# Side-chain changes in an antibody Fv modelled against a bacterial glutaredoxin

The surface that the binder covered on this bacterial glutaredoxin was mostly helical, with an adjoining loop, and mixed aromatic and aliphatic side chains with charges of both signs. All structures and outcomes below were computed, and binding was never measured.

Target sequence: MINNNSAIIVYSTSWCGPCASAKRLLKEKGFSFDEVDIEENGMTREDLYEKTGGRTVPQIVVDGKTIGGYNNLLELESDGMLIV

Starting Fv: VH: DVQLQESGPSLVKPSQTLSLTCSVTGDSVSRGMWSWIRKFPGNRLEYMGYVDSFGDIFYNPSLKSRISITRDTSKNQYYLDLNSVTTEDTATYYCANNSKGYWGQGTLVTVSA VL: DIVLTQSPATLSVTPGNSVSLSCRASQSVYKDLHWYQQKSHESPRLLIKYATELESGIPSRFRGRGRGTRFRLSINSVETEDFGMYFCQQSLTEPLTFGGGTKLEIK

Backbone model:
């Protein structure tokens, strides 16, 4: 369950289509989130793995726990788990 | 201004390797996602694959055994090799950076004996 | 692979009239659907991204709608420079796929 008290971080790149889609979905549902552009921050995929447990973008982290990528966010939305 | 320019042969014989170069000016191939896309006669478009800023590569599974995409950041170029071509590989080939909306002008490659 | 089906295959229109083009996806792509124009002897040009967002520099007579499996591109008051091919493209799932295109031609 993700709600308006959740602290959300999205790890992304500017060229990543699913990253843009994840951010758009969160904005449409009314959530605030922080973005970390891994390319602009000089992060490697190994650095991302150490931070999140995943090597691909997006990685969506909620209250310090990684929920996965865009498909995982879509599953939560379809299950009614994105509550503002 | 960012420009992408395809270069390579316009005629390739069946069973040979089709090799194309994309030369990029105004941006660096070391950043972003750089793609190859082809358009067949009859206007069908196929996304062939890409190389990203991490050096990771995606190939369309329909081409996986025959396709190679590489880059040379010192020349600011990236490349397409398509092995064992047939006449069905006749198409206009484009290099592209789709997230930024940049496309090359396209180069027609005809595969004919 | 996600199949995108565009209809009609060809659309004849007199300049000044309005048209609407359809794109249907074989499964939901949410809003991850984009529209391209390709005129004769030119490269594809992005018109609409993420179903509804007009790309910078594209005239406001172009509008995108839709979500899920059904999408439309509308052109209000078609101008002579609008004739050519129109393709939809999905970006939800690799491989990225294109629709078969709609040819917009003068009536």
């Amino acid at each position: 369950m993700i709600n308006n008290n959740s602290a959300i971080i999205v790890y992304s790149t500017s060229w990543c289509g699913p990253c843009a889609s994840a951010k758009r979905l969160l904005k449409e549902k009314g959530f605030s989130f922080d973005e970390v552009d891994i390319e602009e921050n000089g992060m490697t995929r190994e650095d991302l793995y150490e931070k999140t447990g995943g090597r691909t973008v997006p990685q969506i982290v909620v209250d310090g726990k990684t929920i996965g990528g865009y498909n995982n966010l879509l599953e939560l939305e379809s299950d009614g788990m994105l509550i503002v | 201004d960012v420009q992408l320019q395809e270069s390579g042969p316009s005629l390739v014989k069946p069973s040979q390797t089709l090799s194309l170069t994309c030369s990029v000016t105004g941006d660096s191939v070391s950043r972003g996602m750089w793609s190859w896309i082809r358009k067949f006669p009859g206007n069908r478009l196929e996304y062939m694959g890409y190389v990203d800023s991490f050096g990771d590569i995606f190939y369309n599974p329909s081409l996986k055994s025959r396709i190679s995409i590489t880059r040379d950041t010192s020349k600011n170029q990236y490349y397409l090799d398509l092995n064992s071509v047939t006449t069905e590989d006749t198409a206009t080939y484009y290099c592209a950076n789709n997230s930024k909306g940049y496309w090359g002008q396209g180069t027609l490659v005809t595969v004919s004996a | 692979d996600i199949v995108l089906t565009q209809s009609p295959a060809t659309l004849s229109v007199t300049p000044g009239n309005s048209v609407s083009l359809s794109c249907r996806a074989s499964q939901s792509v949410y809003k991850d659907l984009h529209w391209y124009q390709q005129k004769s002897h030119e490269s594809p040009r992005l018109l609409i991204k993420y179903a509804t967002e007009l790309e910078s520099g594209i005239p406001s007579r172009f509008r995108g709608r839709g979500r899920g499996t059904r999408f439309r591109l509308s052109i209000n008051s078609v101008e002579t420079e609008d004739f050519g091919m129109y393709f939809c493209q999905q970006s939800l799932t690799e491989p990225l796929t294109f629709g078969g295109g709609t040819k917009l031609e003068i009536k």

The prefixes H: and L: mark the binder's heavy and light chains, and unprefixed residues belong to the target. Numbering runs sequentially along each chain. Each mutant was built on the running best and compared with it.

## 1. L:D32W

L:D32W replaced a CDR-L1 aspartate that hydrogen-bonded to Ser21 and Tyr70. The change was predicted to diminish binding sharply, and the mutant could not be placed reliably on the target. A bulky indole probably could not substitute for a small carboxylate accepting bonds from these hydroxyl-bearing residues.

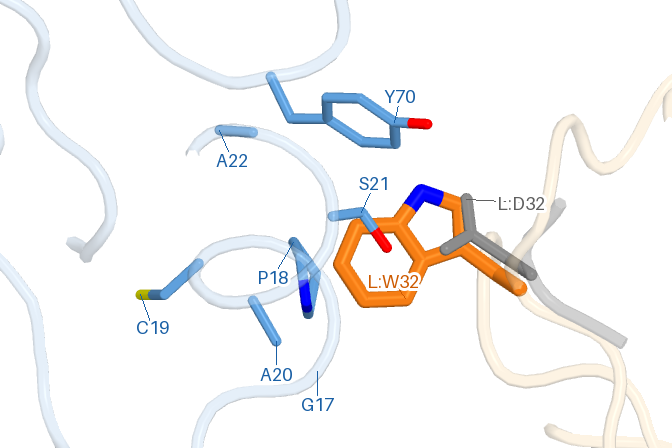
L:D32W laid onto the earlier design's pose near Ser21 and Tyr70, with the old side chain gray, the new one orange and target residues blue. In every panel, a dashed line is a polar contact in that particular model; the text goes by what most predictions agree on, which may be fewer bonds.

## 2. L:Y30W

L:Tyr30, also in CDR-L1, hydrogen-bonded to Glu28 and rested against Leu74 before the change L:Y30W. Predicted binding was greatly reduced, and no dependable complex emerged. Tryptophan remains aromatic, but its larger ring and differently placed donor may have been unable to serve both partners.

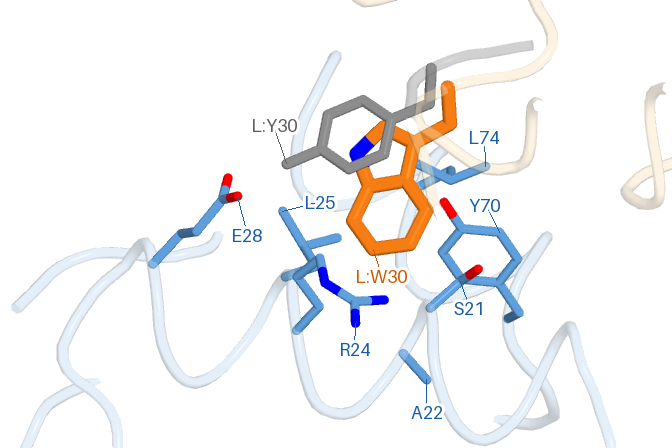
L:Y30W superimposed on the earlier pose, near Leu25, Glu28 and Leu74.

## 3. H:G32W and L:L92D

H:G32W enlarged a CDR-H1 glycine whose backbone hydrogen-bonded to Glu39, while L:L92D put a charge where a CDR-L3 leucine lay against Tyr70. The mutant came out far behind in the prediction, with its position on the target unresolved. Either crowding near Glu39 or loss of nonpolar contact with Tyr70 could have been responsible.

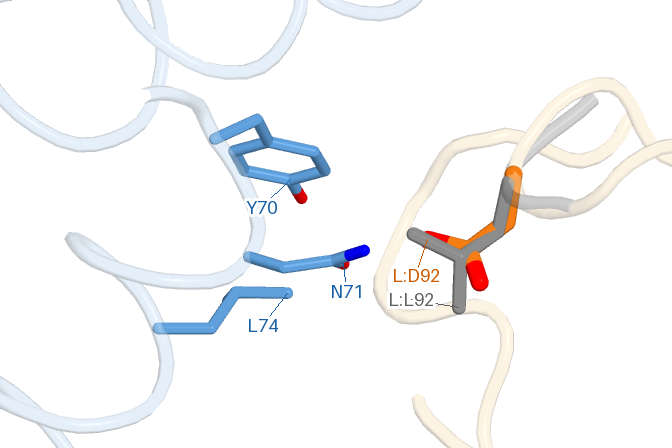
L:L92D laid onto the earlier pose beside Tyr70, Asn71 and Leu74.

## 4. H:D56L and L:Y30F

H:D56L removed the CDR-H2 carboxylate paired with Arg45, and L:Y30F removed the hydroxyl from the tyrosine that met Glu28 and Leu74. Together they were predicted to diminish binding severely. The model offered no trustworthy contacts. Both changes gave up a polar partner for a charged target residue, a plausible cost that could not be divided between them.

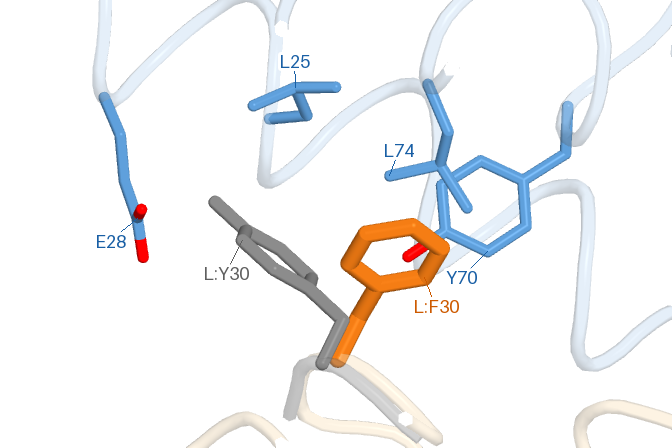
L:Y30F overlaid on the earlier pose, with Leu25, Glu28, Tyr70 and Leu74.

## 5. H:G32S and L:Y30W

H:G32S added a small side chain to the glycine bonded to Glu39, and L:Y30W again replaced the tyrosine beside Glu28 and Leu74. Predicted binding fell steeply, and the binding mode was uncertain. Since L:Y30W had done similar damage alone, the result said little about the serine.

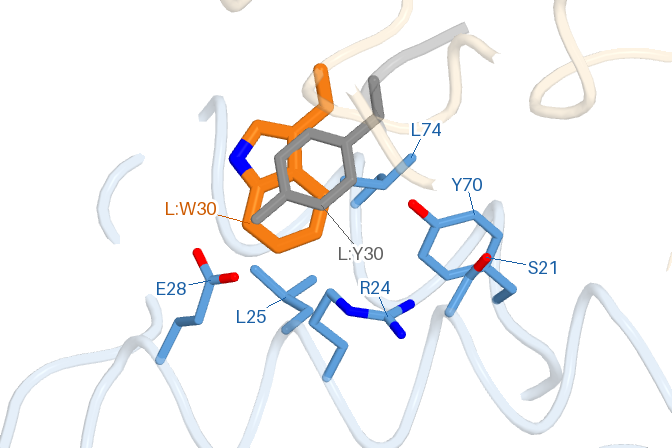
L:Y30W with Arg24, Leu25, Glu28 and Leu74 nearby.

## 6. L:Y50R and L:S91T

L:Y50R replaced a CDR-L2 ring that lay against Ala20 and Arg24, and L:S91T altered a CDR-L3 serine with no persistent target contact. This pair finished far behind the running best in the prediction, without a credible docked arrangement. Repulsion between the new arginine and Arg24 was a reasonable explanation, although the threonine may have contributed.

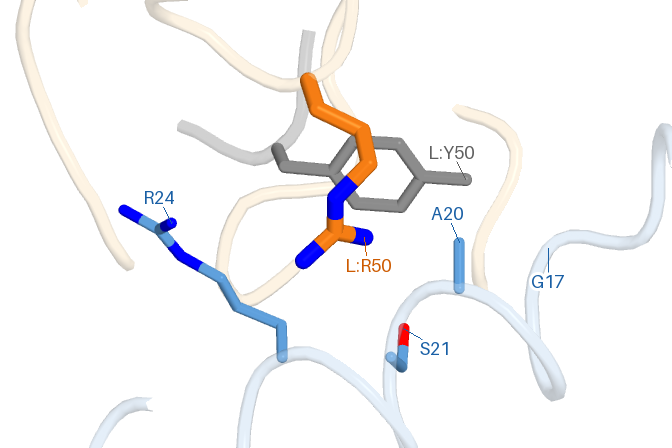
L:Y50R near Gly17, Ala20, Ser21 and Arg24.

## 7. L:V29I

L:V29I added a methylene to a CDR-L1 valine that made no lasting contact with the target. The change was predicted to boost binding, and the mutant became the running best. The isoleucine also stayed off the target, so contacts did not explain the gain. It may have helped to seat the loop carrying L:Tyr30 and L:Asp32.

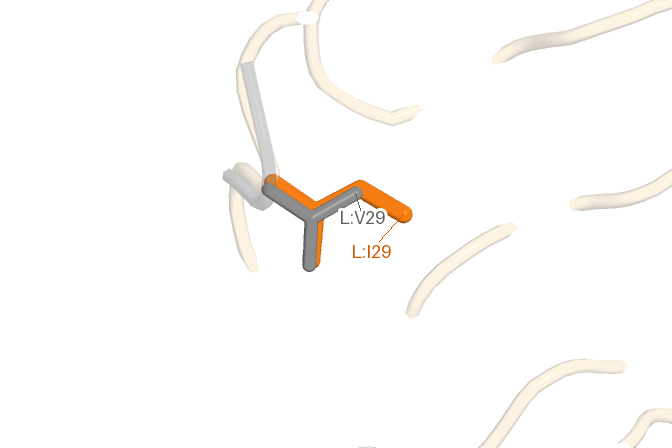
L:V29I, with no target residue close enough to be drawn.

## 8. H:I57T and H:N98M

H:I57T in CDR-H2 and H:N98M in CDR-H3 altered residues that did not consistently touch the target. Predicted binding was improved, and both changes were carried forward with L:V29I. Neither new side chain engaged the target. Elsewhere, H:Arg31 gained a salt bridge to Glu39, while H:Phe54 lost contact with Thr13 and L:Tyr50 with Ala20. This suggested an indirect adjustment of the fit, attributable to neither change individually.

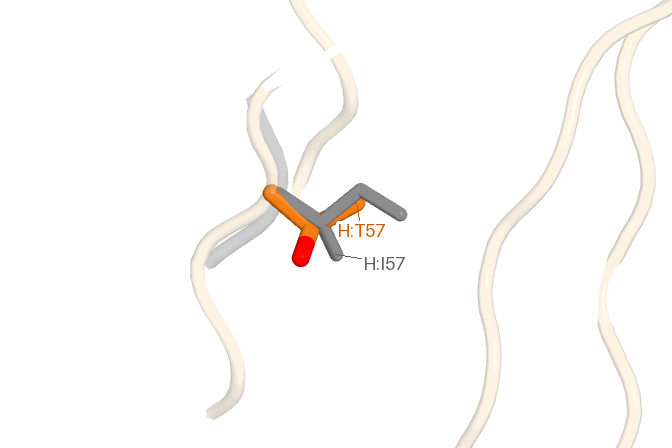
H:I57T, with no target residue within drawing distance.

## 9. L:D32K

L:D32K reversed the charge of the aspartate that hydrogen-bonded to Ser21 and Tyr70 and now also pressed against the latter. Predicted binding was heavily reduced, with no well-defined complex. Lysine, like the tryptophan tried earlier, is larger and cannot accept hydrogen bonds through its side chain, suggesting that this site needed a compact acceptor.

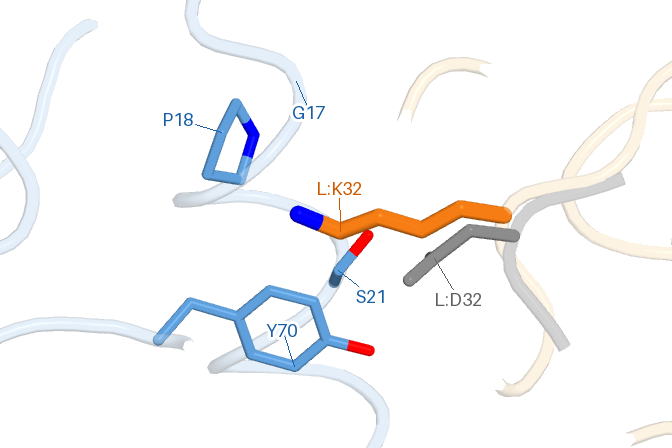
L:D32K laid onto the earlier pose near Gly17, Pro18, Ser21 and Tyr70.

## 10. L:Y30W and L:Y50D

In the running best, L:Tyr30 touched Leu25 and Leu74 and bonded to Glu28, while L:Tyr50 lay against Ser21 and Arg24. L:Y30W and L:Y50D replaced both. The mutant came out far behind in the prediction, and its placement was unreliable. Any attraction between the aspartate and Arg24 did not rescue it, but the accompanying tryptophan prevented a separate judgment of L:Y50D.

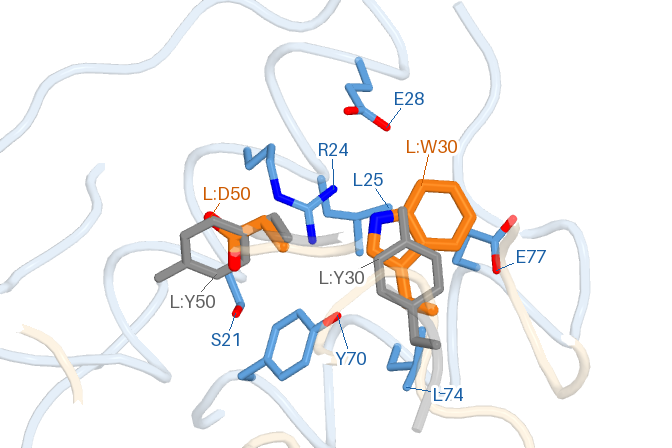
L:Y30W and L:Y50D with Ser21, Arg24, Leu25, Glu28 and Leu74.

## 11. H:D52Y

H:D52Y replaced a CDR-H2 aspartate that sat against Trp15 and formed a salt bridge with Arg45. It was predicted to diminish binding markedly, leaving no convincing bound structure. Although tyrosine can stack with tryptophan or arginine, the lost charge and added bulk probably outweighed that possibility.

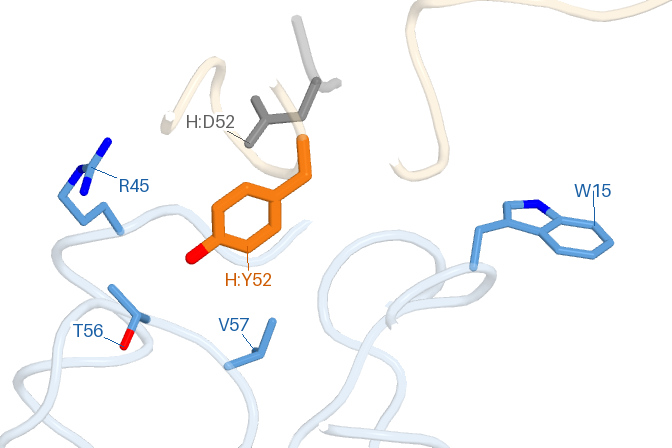
H:D52Y with Trp15, Arg45, Thr56 and Val57.

## 12. H:R31K and H:F58Y

H:R31K shortened the CDR-H1 arginine that lay along Glu39 and paired with its charge. H:F58Y added a hydroxyl to a CDR-H2 residue with no steady hold on the target. Predicted binding was essentially unchanged, and neither change was kept. The lysine still touched Glu39 but formed no salt bridge, and the tyrosine remained uninvolved. That bridge therefore seemed dispensable, unless H:F58Y compensated indirectly.

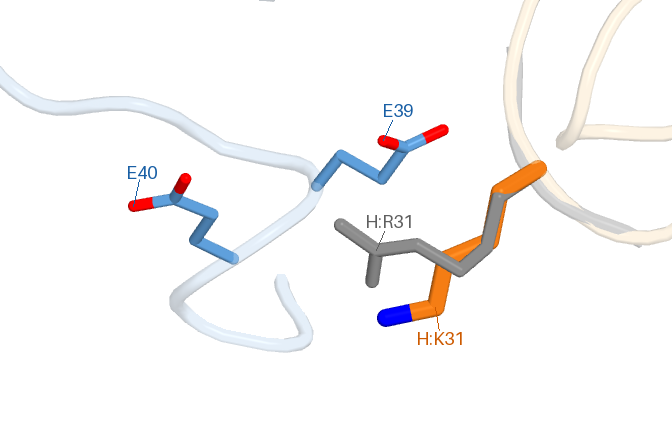
H:R31K beside Glu39 and Glu40.

## 13. L:L92S

L:L92S substituted a small polar residue for the leucine resting on Tyr70. A large reduction in binding was predicted. The serine did not maintain contact with the target; L:Lys31 gained a salt bridge to Glu28, and H:Arg31 lost its bridge to Glu39. Tyr70 probably needed a nonpolar partner, a reading also consistent with the mutant containing L:L92D.

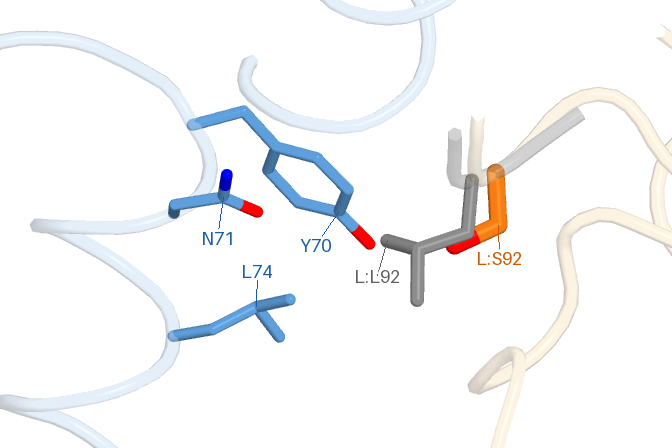
L:L92S near Tyr70, Asn71 and Leu74.

## 14. H:R31Y and L:E53F

H:R31Y replaced the arginine paired with Glu39, and L:E53F replaced a CDR-L2 glutamate that lay against Arg24 and formed a salt bridge with it. The combination trailed by a wide margin in the prediction, and its contacts could not be assigned. Exchanging complementary charges for rings was the likely cost, though neither change was tested alone.

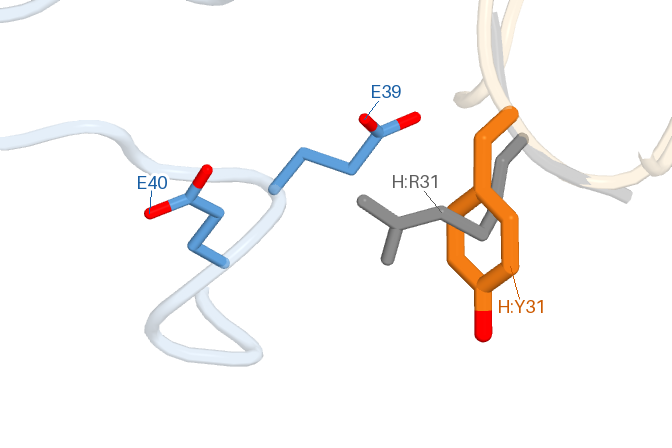
H:R31Y superimposed on the earlier pose near Glu39 and Glu40.

## 15. H:R31L and H:F54H

H:R31L removed the positive charge beside Glu39, while H:F54H altered a CDR-H2 ring nestled among Trp15, Ile38 and Arg45. Predicted binding was much reduced, and the model did not settle on a pose. The smaller, more polar histidine may have filled that site poorly, but the leucine could also have been responsible.

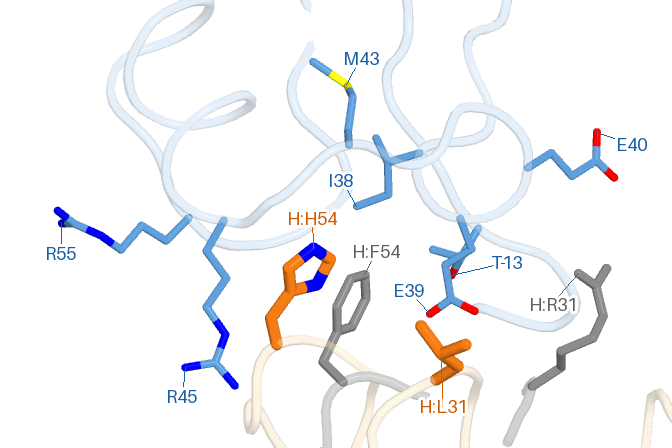
H:F54H and H:R31L with Thr13, Ile38, Glu39, Glu40 and Arg45.

## The best design and what the target favored

The best design was mutant 8, carrying L:V29I, H:I57T and H:N98M. It came out far ahead of the starting Fv in predicted binding, although its modelled interface was only moderately certain.

Final Fv: VH: DVQLQESGPSLVKPSQTLSLTCSVTGDSVSRGMWSWIRKFPGNRLEYMGYVDSFGDTFYNPSLKSRISITRDTSKNQYYLDLNSVTTEDTATYYCANMSKGYWGQGTLVTVSA VL: DIVLTQSPATLSVTPGNSVSLSCRASQSIYKDLHWYQQKSHESPRLLIKYATELESGIPSRFRGRGRGTRFRLSINSVETEDFGMYFCQQSLTEPLTFGGGTKLEIK

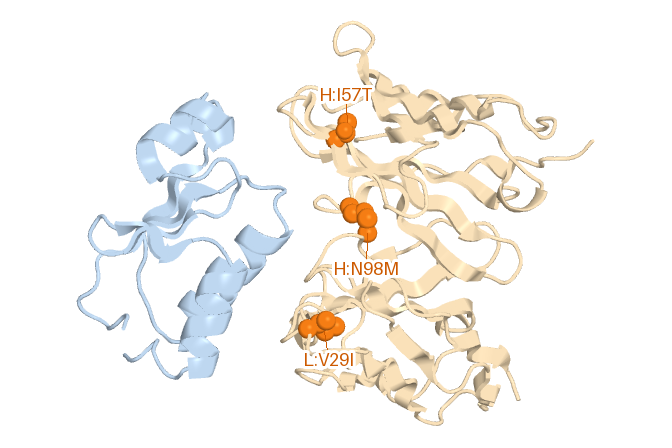
The whole final complex, with the target pale blue, the binder pale orange and side chains differing from the start as orange spheres.

On the heavy chain, the predictions favored acidic residues facing Arg45 (H:Asp52 and H:Asp56) and a hydrophobic ring, H:Phe54, among Trp15, Ile38 and Arg45. H:Met33 and H:Ser99 also covered Trp15. Glu39 was held by the H:Gly32 backbone, H:Ser53 and H:Arg31, where lysine appeared acceptable.

On the light chain, they favored a compact acceptor, L:Asp32, for Ser21 and Tyr70, and a nonpolar L:Leu92 against Tyr70. L:Tyr30 supplied a ring for Leu25 and Leu74 and a donor for Glu28, which also paired with the framework residue L:Arg67. Arg24 was met by the L:Tyr50 ring and the L:Glu53 charge; nearby L:Lys49 presented a like charge whose removal was not tested.

The evidence was clearest for L:Tyr30, L:Asp32, L:Leu92 and H:Asp52, each changed alone. Overall, the predictions favored preserving these contacts and varying loop residues just outside the interface, while avoiding added bulk at polar contacts, loss of the acids facing target arginines, and polar replacements for the leucine on Tyr70.